The target is the sulfur carrier protein FdhD.

Target sequence: MPYATVEVARCEGGGGDMALAFDDVAEEVPVALEYNGISHAVMLATPADLEDFAVGFSLTEGIVANARDVFEIDTQVGGQGIAVQLRIAGDAFARMKTRRRAMTGRTGCGLCGVESLSQVARMPAPVASTARFDGASLHAGFAELQQRQALLRHTGATHAAGWLRADGTVAFVREDVGRHNALDKLIGALARSGEPVADGAALVTSRASYEMVLKAASAGIGILAAVSGPTAMAVRLAEQAGVTLAGFVRPGRHVVYTHSARLLPPRC

Starting minibinder sequence: GVTLKELSLLFKGFAMAEEGYGEALSSVLVNFDIEITAFELLKIYAYFMENRDEIKELYKKGLSDDEEILREISKKIFN

This is the structural model for those sequences.
């Protein structure tokens, strides 16, 4: 189950009184990604759409250049979490192992300040998106995304990513406790279905962090639109990578930070 | 198998990466070339989560690389 029911104490009105109740909370389980028998990562994720997650993660982290290099995915539920075992092309696996060794001596003593070492060496090619939407299509897309968030309705505590197609419909809604995981699930779903990415937009119900922009650009996504504002670092990356970055998307309004031509006003 | 040195490095990674757990762990696995199966990793992670305060205390006391302590922990994880 992607959520669990727990007993809670509700406090209302600021009076300090508490009542016993039940609430649904999103599941967060360790998910380990293993490539050709060797683990690469473990992260806390909502246990749904894990094959999409694995493909998307592999693409956005540069482990594979194309989804076709993922030959098999096997999901094994254990007592301590979920193992997602991928079989990938031998040359992709060899590059993954070589990249690991090249970084071994850089940290010295530990993990503080290492969050970007593998990603410092990787800049995405500028995206070649042909996507264009007016504001009305963007706002309608977000309304549909929010309506289709099944886990948010149960828990109130998940992030979602959805795909706005060129025809204005929303496809592939994915949810996770982690915003980066939700986007990876979306990207994996797009890649596994063969959905063209050059003329659509990724809609996210979270903030557009630097990592979110990096993941979108790595997948060739030219429009990333978010409910919250981005950081300055995310804006600079979006500008460099050719990503149209929109934030504060609300009914009837939004802010465009970069490459605004892709999100044109309806007229004037 | 997982070496005692690798076990110590994984615990260090877990202890340092509270909110960004997945990113910190990926960095440990990559930077120290740790070759471990998903099920081995999940067993170590489960032990850490159940014993995180004790393990963090070992780092504060400078005992995180003590081979006798790590050997005892390894036995508990892998039997």
């Amino acid at each position: 189950m992607p959520y669990a029911t727990v007993e809670v104490a509700r406090c209302e009105g600021g009076g300090g009184d508490m009542a016993l109740a039940f609430d649904d909370v999103a599941e967060e389980v360790p998910v380990a990604l293993e490539y050709n028998g060797i683990s690469h990562a473990v992260m806390l994720a909502t246990p749904a759409d894990l094959e999409d997650f694995a493909v998307g993660f592999s693409l956005t982290e540069g482990i594979v250049a194309n989804a076709r290099d993922v030959f098999e995915i096997d999901t094994q539920v254990g007592g301590q979490g979920i193992a997602v075992q991928l079989r990938i092309a031998g040359d992709a696996f060899a590059r993954m192992k070589t990249r690991r060794r090249a970084m071994t001596g850089r940290t010295g003593c530990g993990l503080c300040g290492v969050e970007s070492l593998s990603q410092v060496a990787r800049m995405p090619a500028p995206v070649a998106s042909t996507a264009r939407f007016d504001g009305a299509s963007l706002h309608a897309g977000f309304a549909e995304l929010q309506q289709r968030q099944a886990l948010l309705r149960h828990t109130g505590a998940t992030h979602a990513a959805g795909w706005l197609r060129a025809d204005g419909t929303v496809a592939f809604v994915r949810e996770d406790v982690g915003r980066h995981n939700a986007l990876d699930k979306l990207i994996g779903a797009l890649a596994r279905s063969g959905e063209p990415v050059a003329d659509g937009a990724a809609l996210v119900t979270s903030r557009a962090s630097y990592e979110m922009v990096l993941k979108a650009a790595s997948a060739g996504i030219g429009i990333l639109a978010a409910v919250s504002g981005p950081t300055a670092m995310a804006v600079r990356l979006a500008e460099q990578a050719g990503v149209t970055l929109a934030g504060f998307v609300r009914p009837g309004r939004h802010v465009v930070y970069t490459h605004s031509a892709r999100l044109l006003p309806p007229r004037c | 198998g997982v070496t005692l040195k690798e076990l110590s490095l994984l615990f260090k990674g877990f202890a340092m990466a509270e909110e960004g757990y997945g990113e910190a762990l990926s960095s440990v696995l990559v930077n120290f070339d740790i070759e471990i199966t998903a099920f081995e990793l999940l067993k170590i992670y489960a032990y850490f989560m159940e014993n995180r305060d004790e393990i963090k205390e070992l780092y504060k006391k400078g005992l995180s690389d003590d081979e006798e302590i790590l050997r005892e922990i390894s036995k508990k994880i892998f039997n």

All structures and binding effects described here are computed predictions, not laboratory measurements.

What does Leu29Gln/Leu42Gln do to the starting binder? The mutant ranks worse, so the starting design remains the parent sequence. Binder Leu29 lies against target His40, while Leu42 fills a largely nonpolar patch formed by target Pro30, Ala32 and Gln80 through Ala83. The mutant cannot be placed reliably on the target. Burying a polar amide in that patch is probably costly, though the effects of the two substitutions cannot be separated.

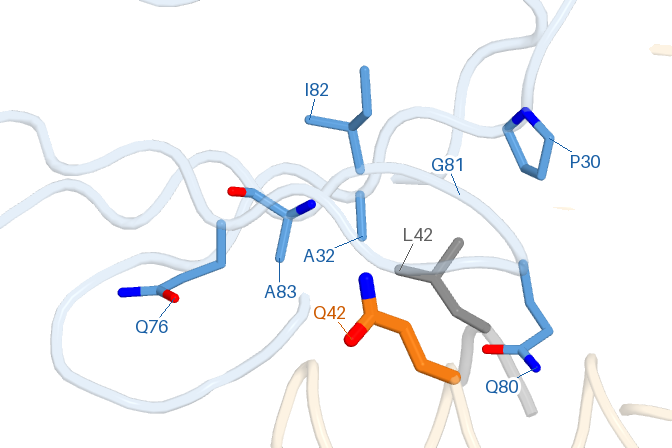
Binder Leu42Gln near target Pro30, Ala32, Ile82 and Ala83, with the old side chain gray, the new one orange and target residues blue. The close-ups each come from a single predicted structure, whose polar contacts are dashed; only those that persist from model to model count as bonds in the text.

How does Ile34Glu/Ala38Asn fare? It is expected to be a far weaker binder and is dropped. In the parent sequence, the backbone of binder Ile34 hydrogen-bonds to target Arg100. Binder Ala38 nestles against target Glu34 and Ala83, its backbone bonding to target Glu34 and Ser39. No dependable binding arrangement emerges for the mutant. Asparagine may crowd this close fit, but the new glutamate could also be responsible.

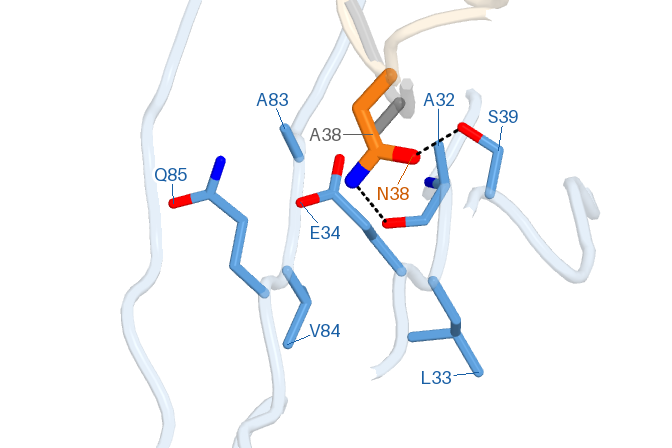
Binder Ala38Asn with target residues including Glu34, Ser39 and Ala83.

What follows from Lys12Gln, in the binder's first helix? The mutant ranks about the same, and Lys12 stays. Lysine only grazes target Cys109 and Leu111, and glutamine grazes just Leu111, so the charge seems to matter little. Binder Asn31 also loses its contact with target Met103.

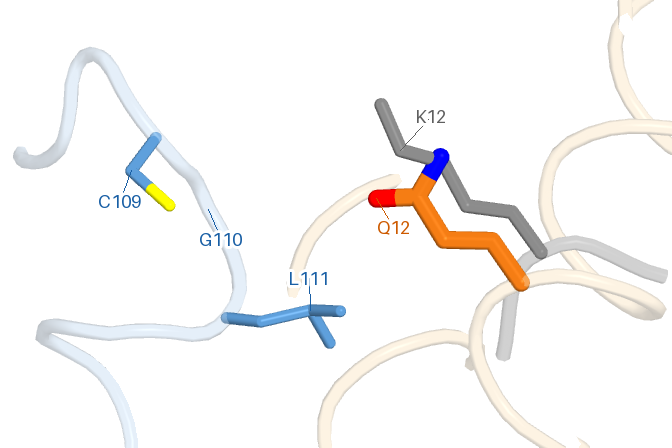
Binder Lys12Gln beside target Cys109, Gly110 and Leu111.

What about Asp33Glu, in the loop after the binder's second helix? This mutant is expected to be a stronger binder and becomes the parent sequence. Asp33 forms a salt bridge with target Arg101, whereas the longer glutamate finds no lasting partner. The binder shifts, bringing its Leu25, Ser26 and Leu41 against target Ala41, His40 and Ser39, respectively, while its Met16, Leu29 and Val30 give up contacts with target Leu111, Arg100 and Met103. The gain may come from this closer seating along the target strand.

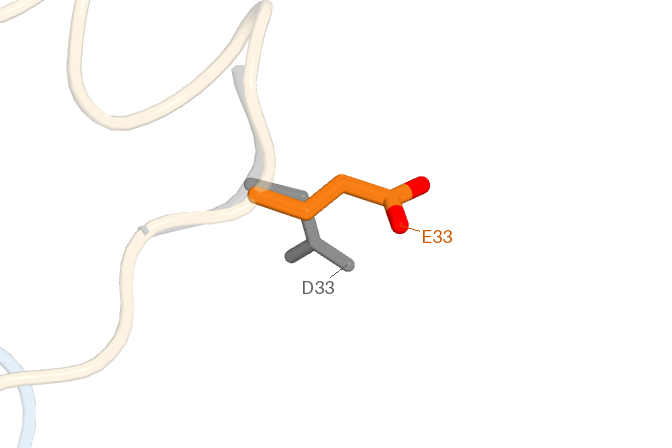
Binder Asp33Glu, with the old binder overlaid on the new pose and no target residue near enough to draw.

Does Phe39Lys, in the binder's third helix, change anything? The ranking is essentially unchanged, and the substitution is not adopted. The phenylalanine ring rests on target Gln76 and Ala83. Lysine keeps neither contact, although binder Lys43 now meets target Gln80. The ring appears dispensable.

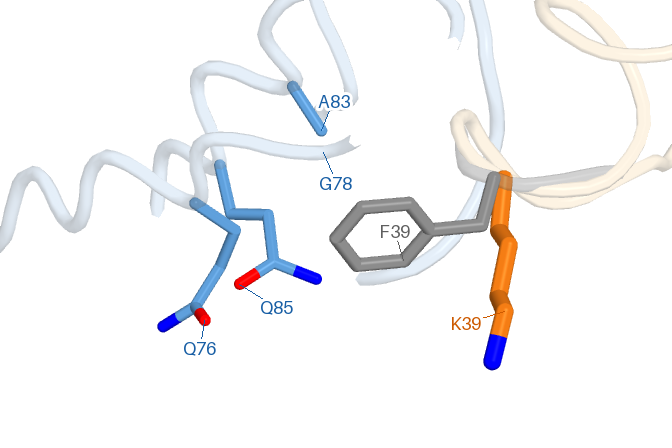
Binder Phe39Lys with target Gln76, Gly78, Ala83 and Gln85.

And Lys43Thr, one turn further along? It ranks level with the parent sequence, which is retained. Both side chains merely brush target Gln80, suggesting that length and charge count for little at this edge of the interface.

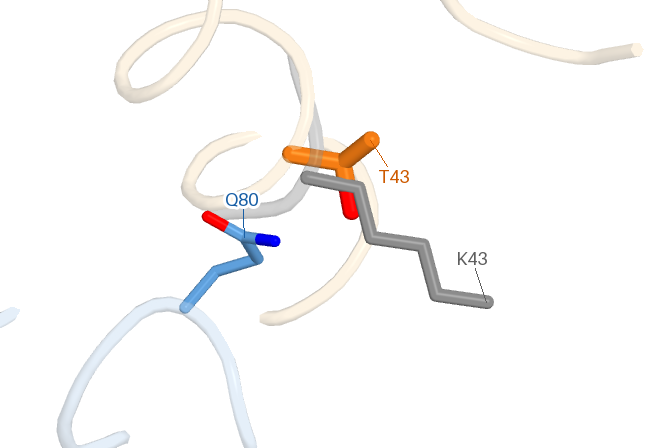
Binder Lys43Thr next to target Gln80.

What happens when Ala38Gly removes a methyl group from the binder? Predicted binding is about the same, and alanine stays. Glycine loses the side-chain contacts with target Glu34 and Ala83 but keeps the backbone hydrogen bonds to target Glu34 and Ser39. Binder Phe39 gains contacts with target Val77 and Gly78, which may compensate.

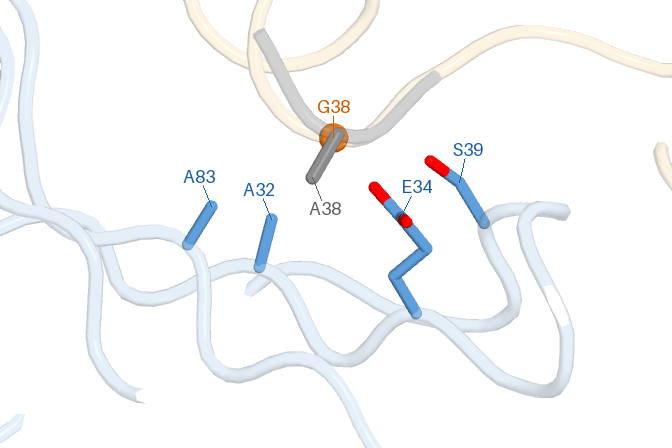
Binder Ala38Gly among target Ala32, Glu34, Ser39 and Ala83.

How does the binder respond to Phe11Met, in its first helix? The mutant ranks far better and becomes the parent sequence. Neither side chain makes persistent contact with the target, but the binder repositions. Its Ser26 moves from target His40 to Ala41 and hydrogen-bonds to the backbone of target Val42, and its Leu29 settles against target Ser39. Binder Leu25 leaves target Ala41, and binder Glu23 no longer sits near the similarly charged target Glu61. The effect looks indirect, with flexible methionine perhaps altering how the binder's helices fit together.

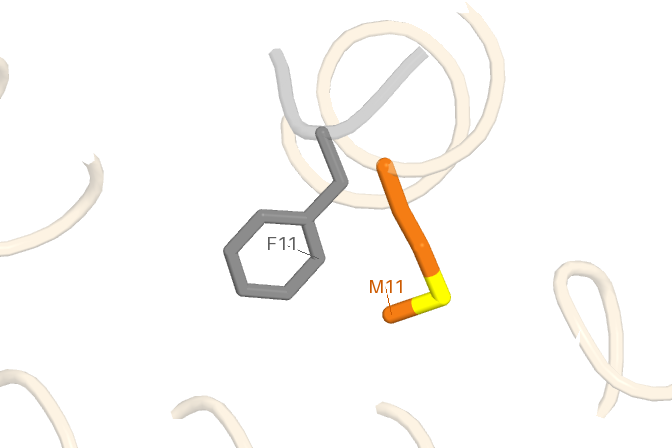
Binder Phe11Met, with no target residue close enough to show.

What is the effect of Glu35Met, in the binder's loop? It ranks much like the parent sequence and is not kept. Methionine preserves the contact with target Ile38 but cannot form glutamate's salt bridge to target Lys97, so that charge pair seems not to be essential.

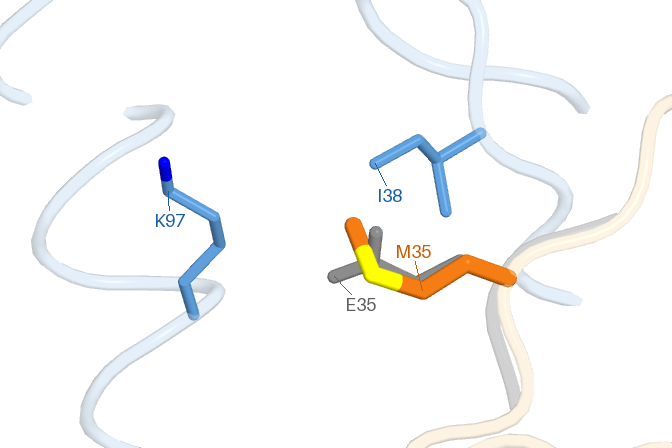
Binder Glu35Met with target Ile38 and Lys97.

Does the neighboring substitution Ile36Thr make a difference? Binding is expected to be about as strong, and Ile36 remains. Either residue bonds through its backbone to target Ser39, and threonine adds a side-chain hydrogen bond to the same serine. That bond may only repay the cost of taking a hydroxyl out of water.

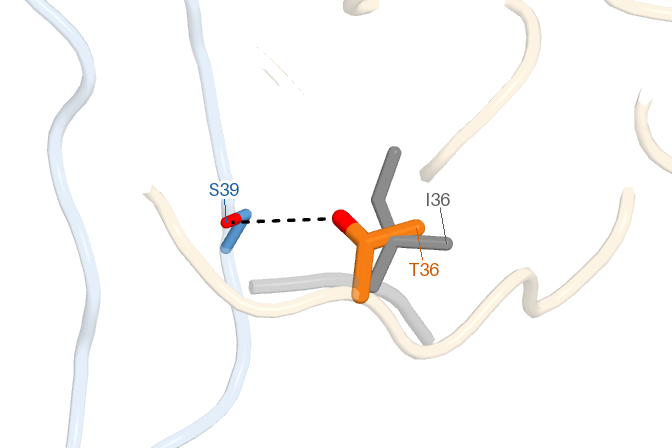
Binder Ile36Thr beside target Ser39.

What comes of Asn31Tyr, in the binder's second helix? A far weaker binder is expected, so the parent sequence stands. The backbone of Asn31 hydrogen-bonds to target Thr104, while tyrosine loses that bond and only skims target Leu117. Binder Ser26 also loses its hold on target Ala41 and Val42, as does binder Leu29 on target Ser39. The bulky ring plausibly unseats the helix.

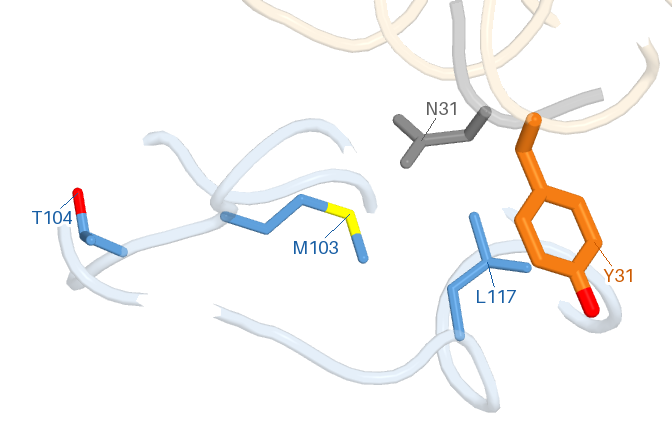
Binder Asn31Tyr with target Met103, Thr104 and Leu117.

Where does Glu33Asp/Arg52Lys rank? It ranks far worse and is discarded. In the current parent sequence, binder Glu33 lies against target Arg101 and bonds to its backbone; aspartate instead forms salt bridges with target Arg100 and Arg101. Neither residue at position 52, in the binder's third helix, steadily engages the target. Binder Ser26 and Tyr45 lose interactions with target Val42, and binder Leu29 parts from target Ser39. These losses may outweigh the salt bridges, but cannot be assigned to either substitution.

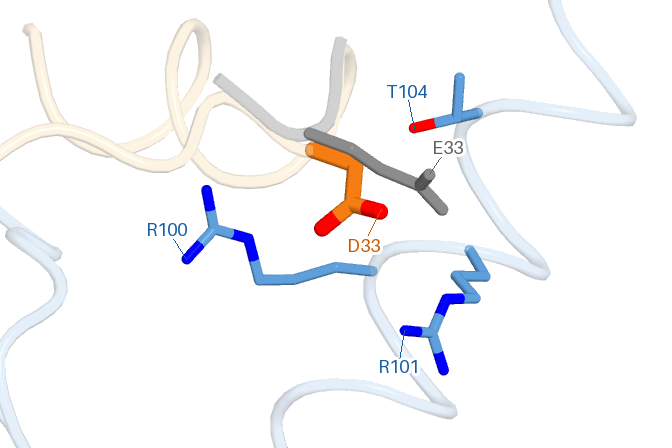
Binder Glu33Asp from Glu33Asp/Arg52Lys, with target Arg100, Arg101 and Thr104.

Where does Glu33Asp/Phe39Lys rank? It ranks better, and both substitutions enter the parent sequence. Binder residue 33 exchanges its contacts with target Arg101 for close contact and a salt bridge with target Arg100, while Lys39 gives up the ring's contacts with target Gln76 and Ala83. Phe39Lys alone is neutral in an earlier background, and Glu33Asp also appears in the much poorer preceding mutant, so the gain seems to depend on context. The contacts do not fully explain it.

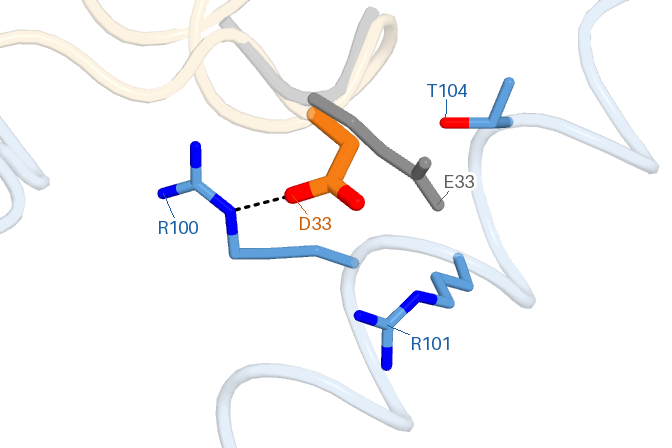
Binder Glu33Asp from Glu33Asp/Phe39Lys, with target Arg100, Arg101 and Thr104.

What does the larger ring of Tyr45Trp do in the binder's third helix? The ranking hardly moves, and tyrosine is retained. Both rings cover target Pro30 and Leu44, and tryptophan also reaches target Val42. This nonpolar surface apparently accepts either aromatic residue without rewarding extra size.

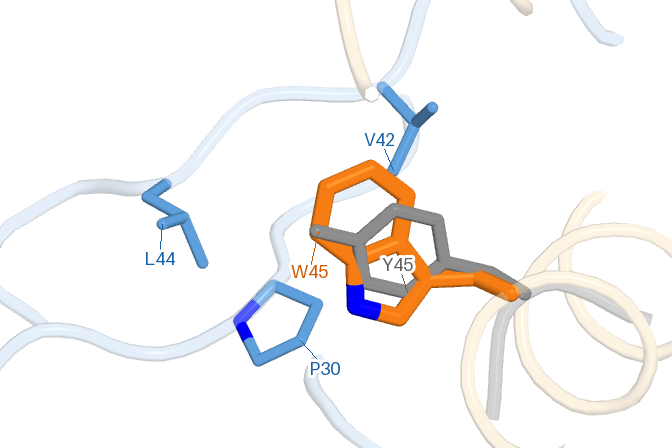
Binder Tyr45Trp against target Pro30, Val42 and Leu44.

How about Phe32Thr, at the end of the binder's second helix? The mutant is expected to be a much weaker binder and is set aside. Phenylalanine lies across Gly110 and Leu111 in a target loop. Threonine keeps the Gly110 contact and gains a backbone bond to target Thr104, but misses Leu111. Although binder Leu29 picks up target His40, binder Val30 and Asp33 lose target Met103 and Arg100, respectively. The large nonpolar ring probably anchors this end of the helix.

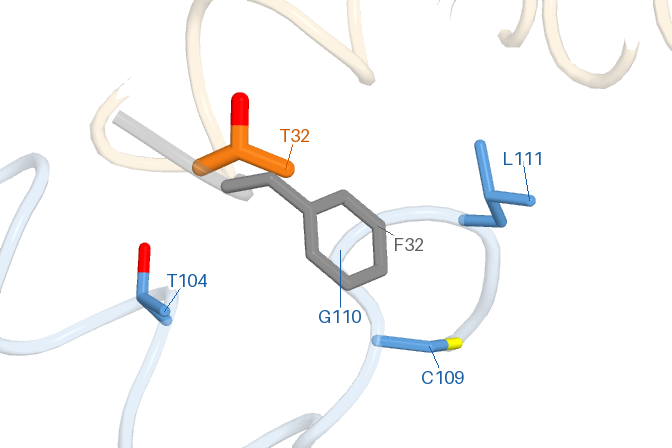
Binder Phe32Thr with target Thr104, Cys109, Gly110 and Leu111.

What results from Gly13Asp/Ile36His? This mutant ranks far worse, leaving the parent sequence unchanged. Gly13, in the binder's first helix, has no regular target partner, whereas aspartate brings a charge to the fringe of target Gly110 and Leu111. Binder His36 keeps isoleucine's backbone bonds to target Ser39, but binder Thr37 and Ala38 lose theirs. Either a charge beside a nonpolar loop or a distortion around histidine could be responsible.

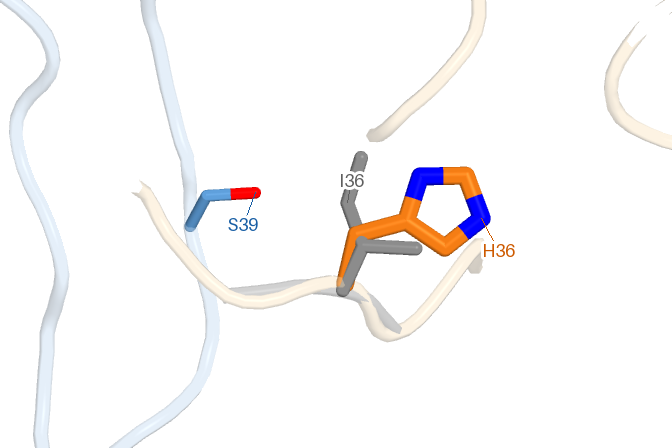
Binder Ile36His beside target Ser39.

The best design overall comes from the Glu33Asp/Phe39Lys mutant and ranks far better than the start. Because position 33 has returned to aspartate, its net substitutions are Phe11Met/Phe39Lys.

Final binder sequence: GVTLKELSLLMKGFAMAEEGYGEALSSVLVNFDIEITAKELLKIYAYFMENRDEIKELYKKGLSDDEEILREISKKIFN

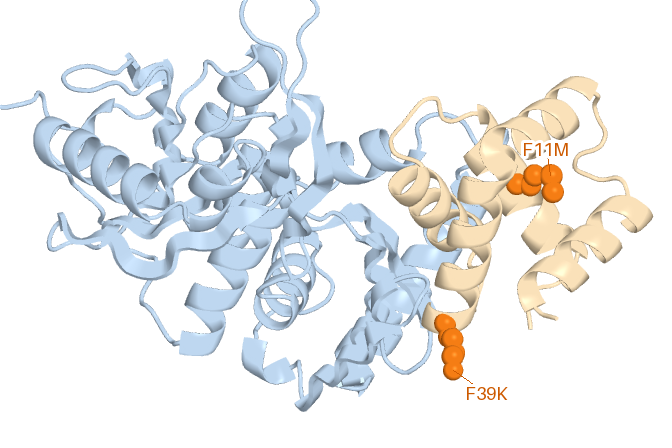
The whole final complex, with the target pale blue, the binder pale orange and side chains that differ from the start as orange spheres.

Against FdhD, the predictions favor a binder that hugs the target strand from Ser39 to Val42. Binder residues 36 to 38 offer backbone hydrogen bonds to target Ser39, with isoleucine or threonine accepted at 36 and a small alanine or glycine at 38. Binder Ser26 offers a hydroxyl to the backbone of target Val42. Nonpolar side chains surround these bonds: leucines at binder positions 29 and 42, phenylalanine at 32 against target Leu111, and an aromatic ring at 45 over target Pro30 and Leu44. Methionine is favored over phenylalanine at binder position 11, even without direct contact.

Charges seem less decisive, since binder positions 12, 35, 39 and 43 each tolerate a change in charge, and the preferred acid at 33, facing target Arg100 and Arg101, varies with the rest of the sequence. The predictions disfavor a bulky ring in place of binder Asn31 and a small polar residue in place of Phe32. Less certainly, because the evidence comes from paired substitutions, they also disfavor glutamine at binder positions 29 and 42, acids at 13 and 34, histidine at 36, asparagine at 38 and lysine at 52.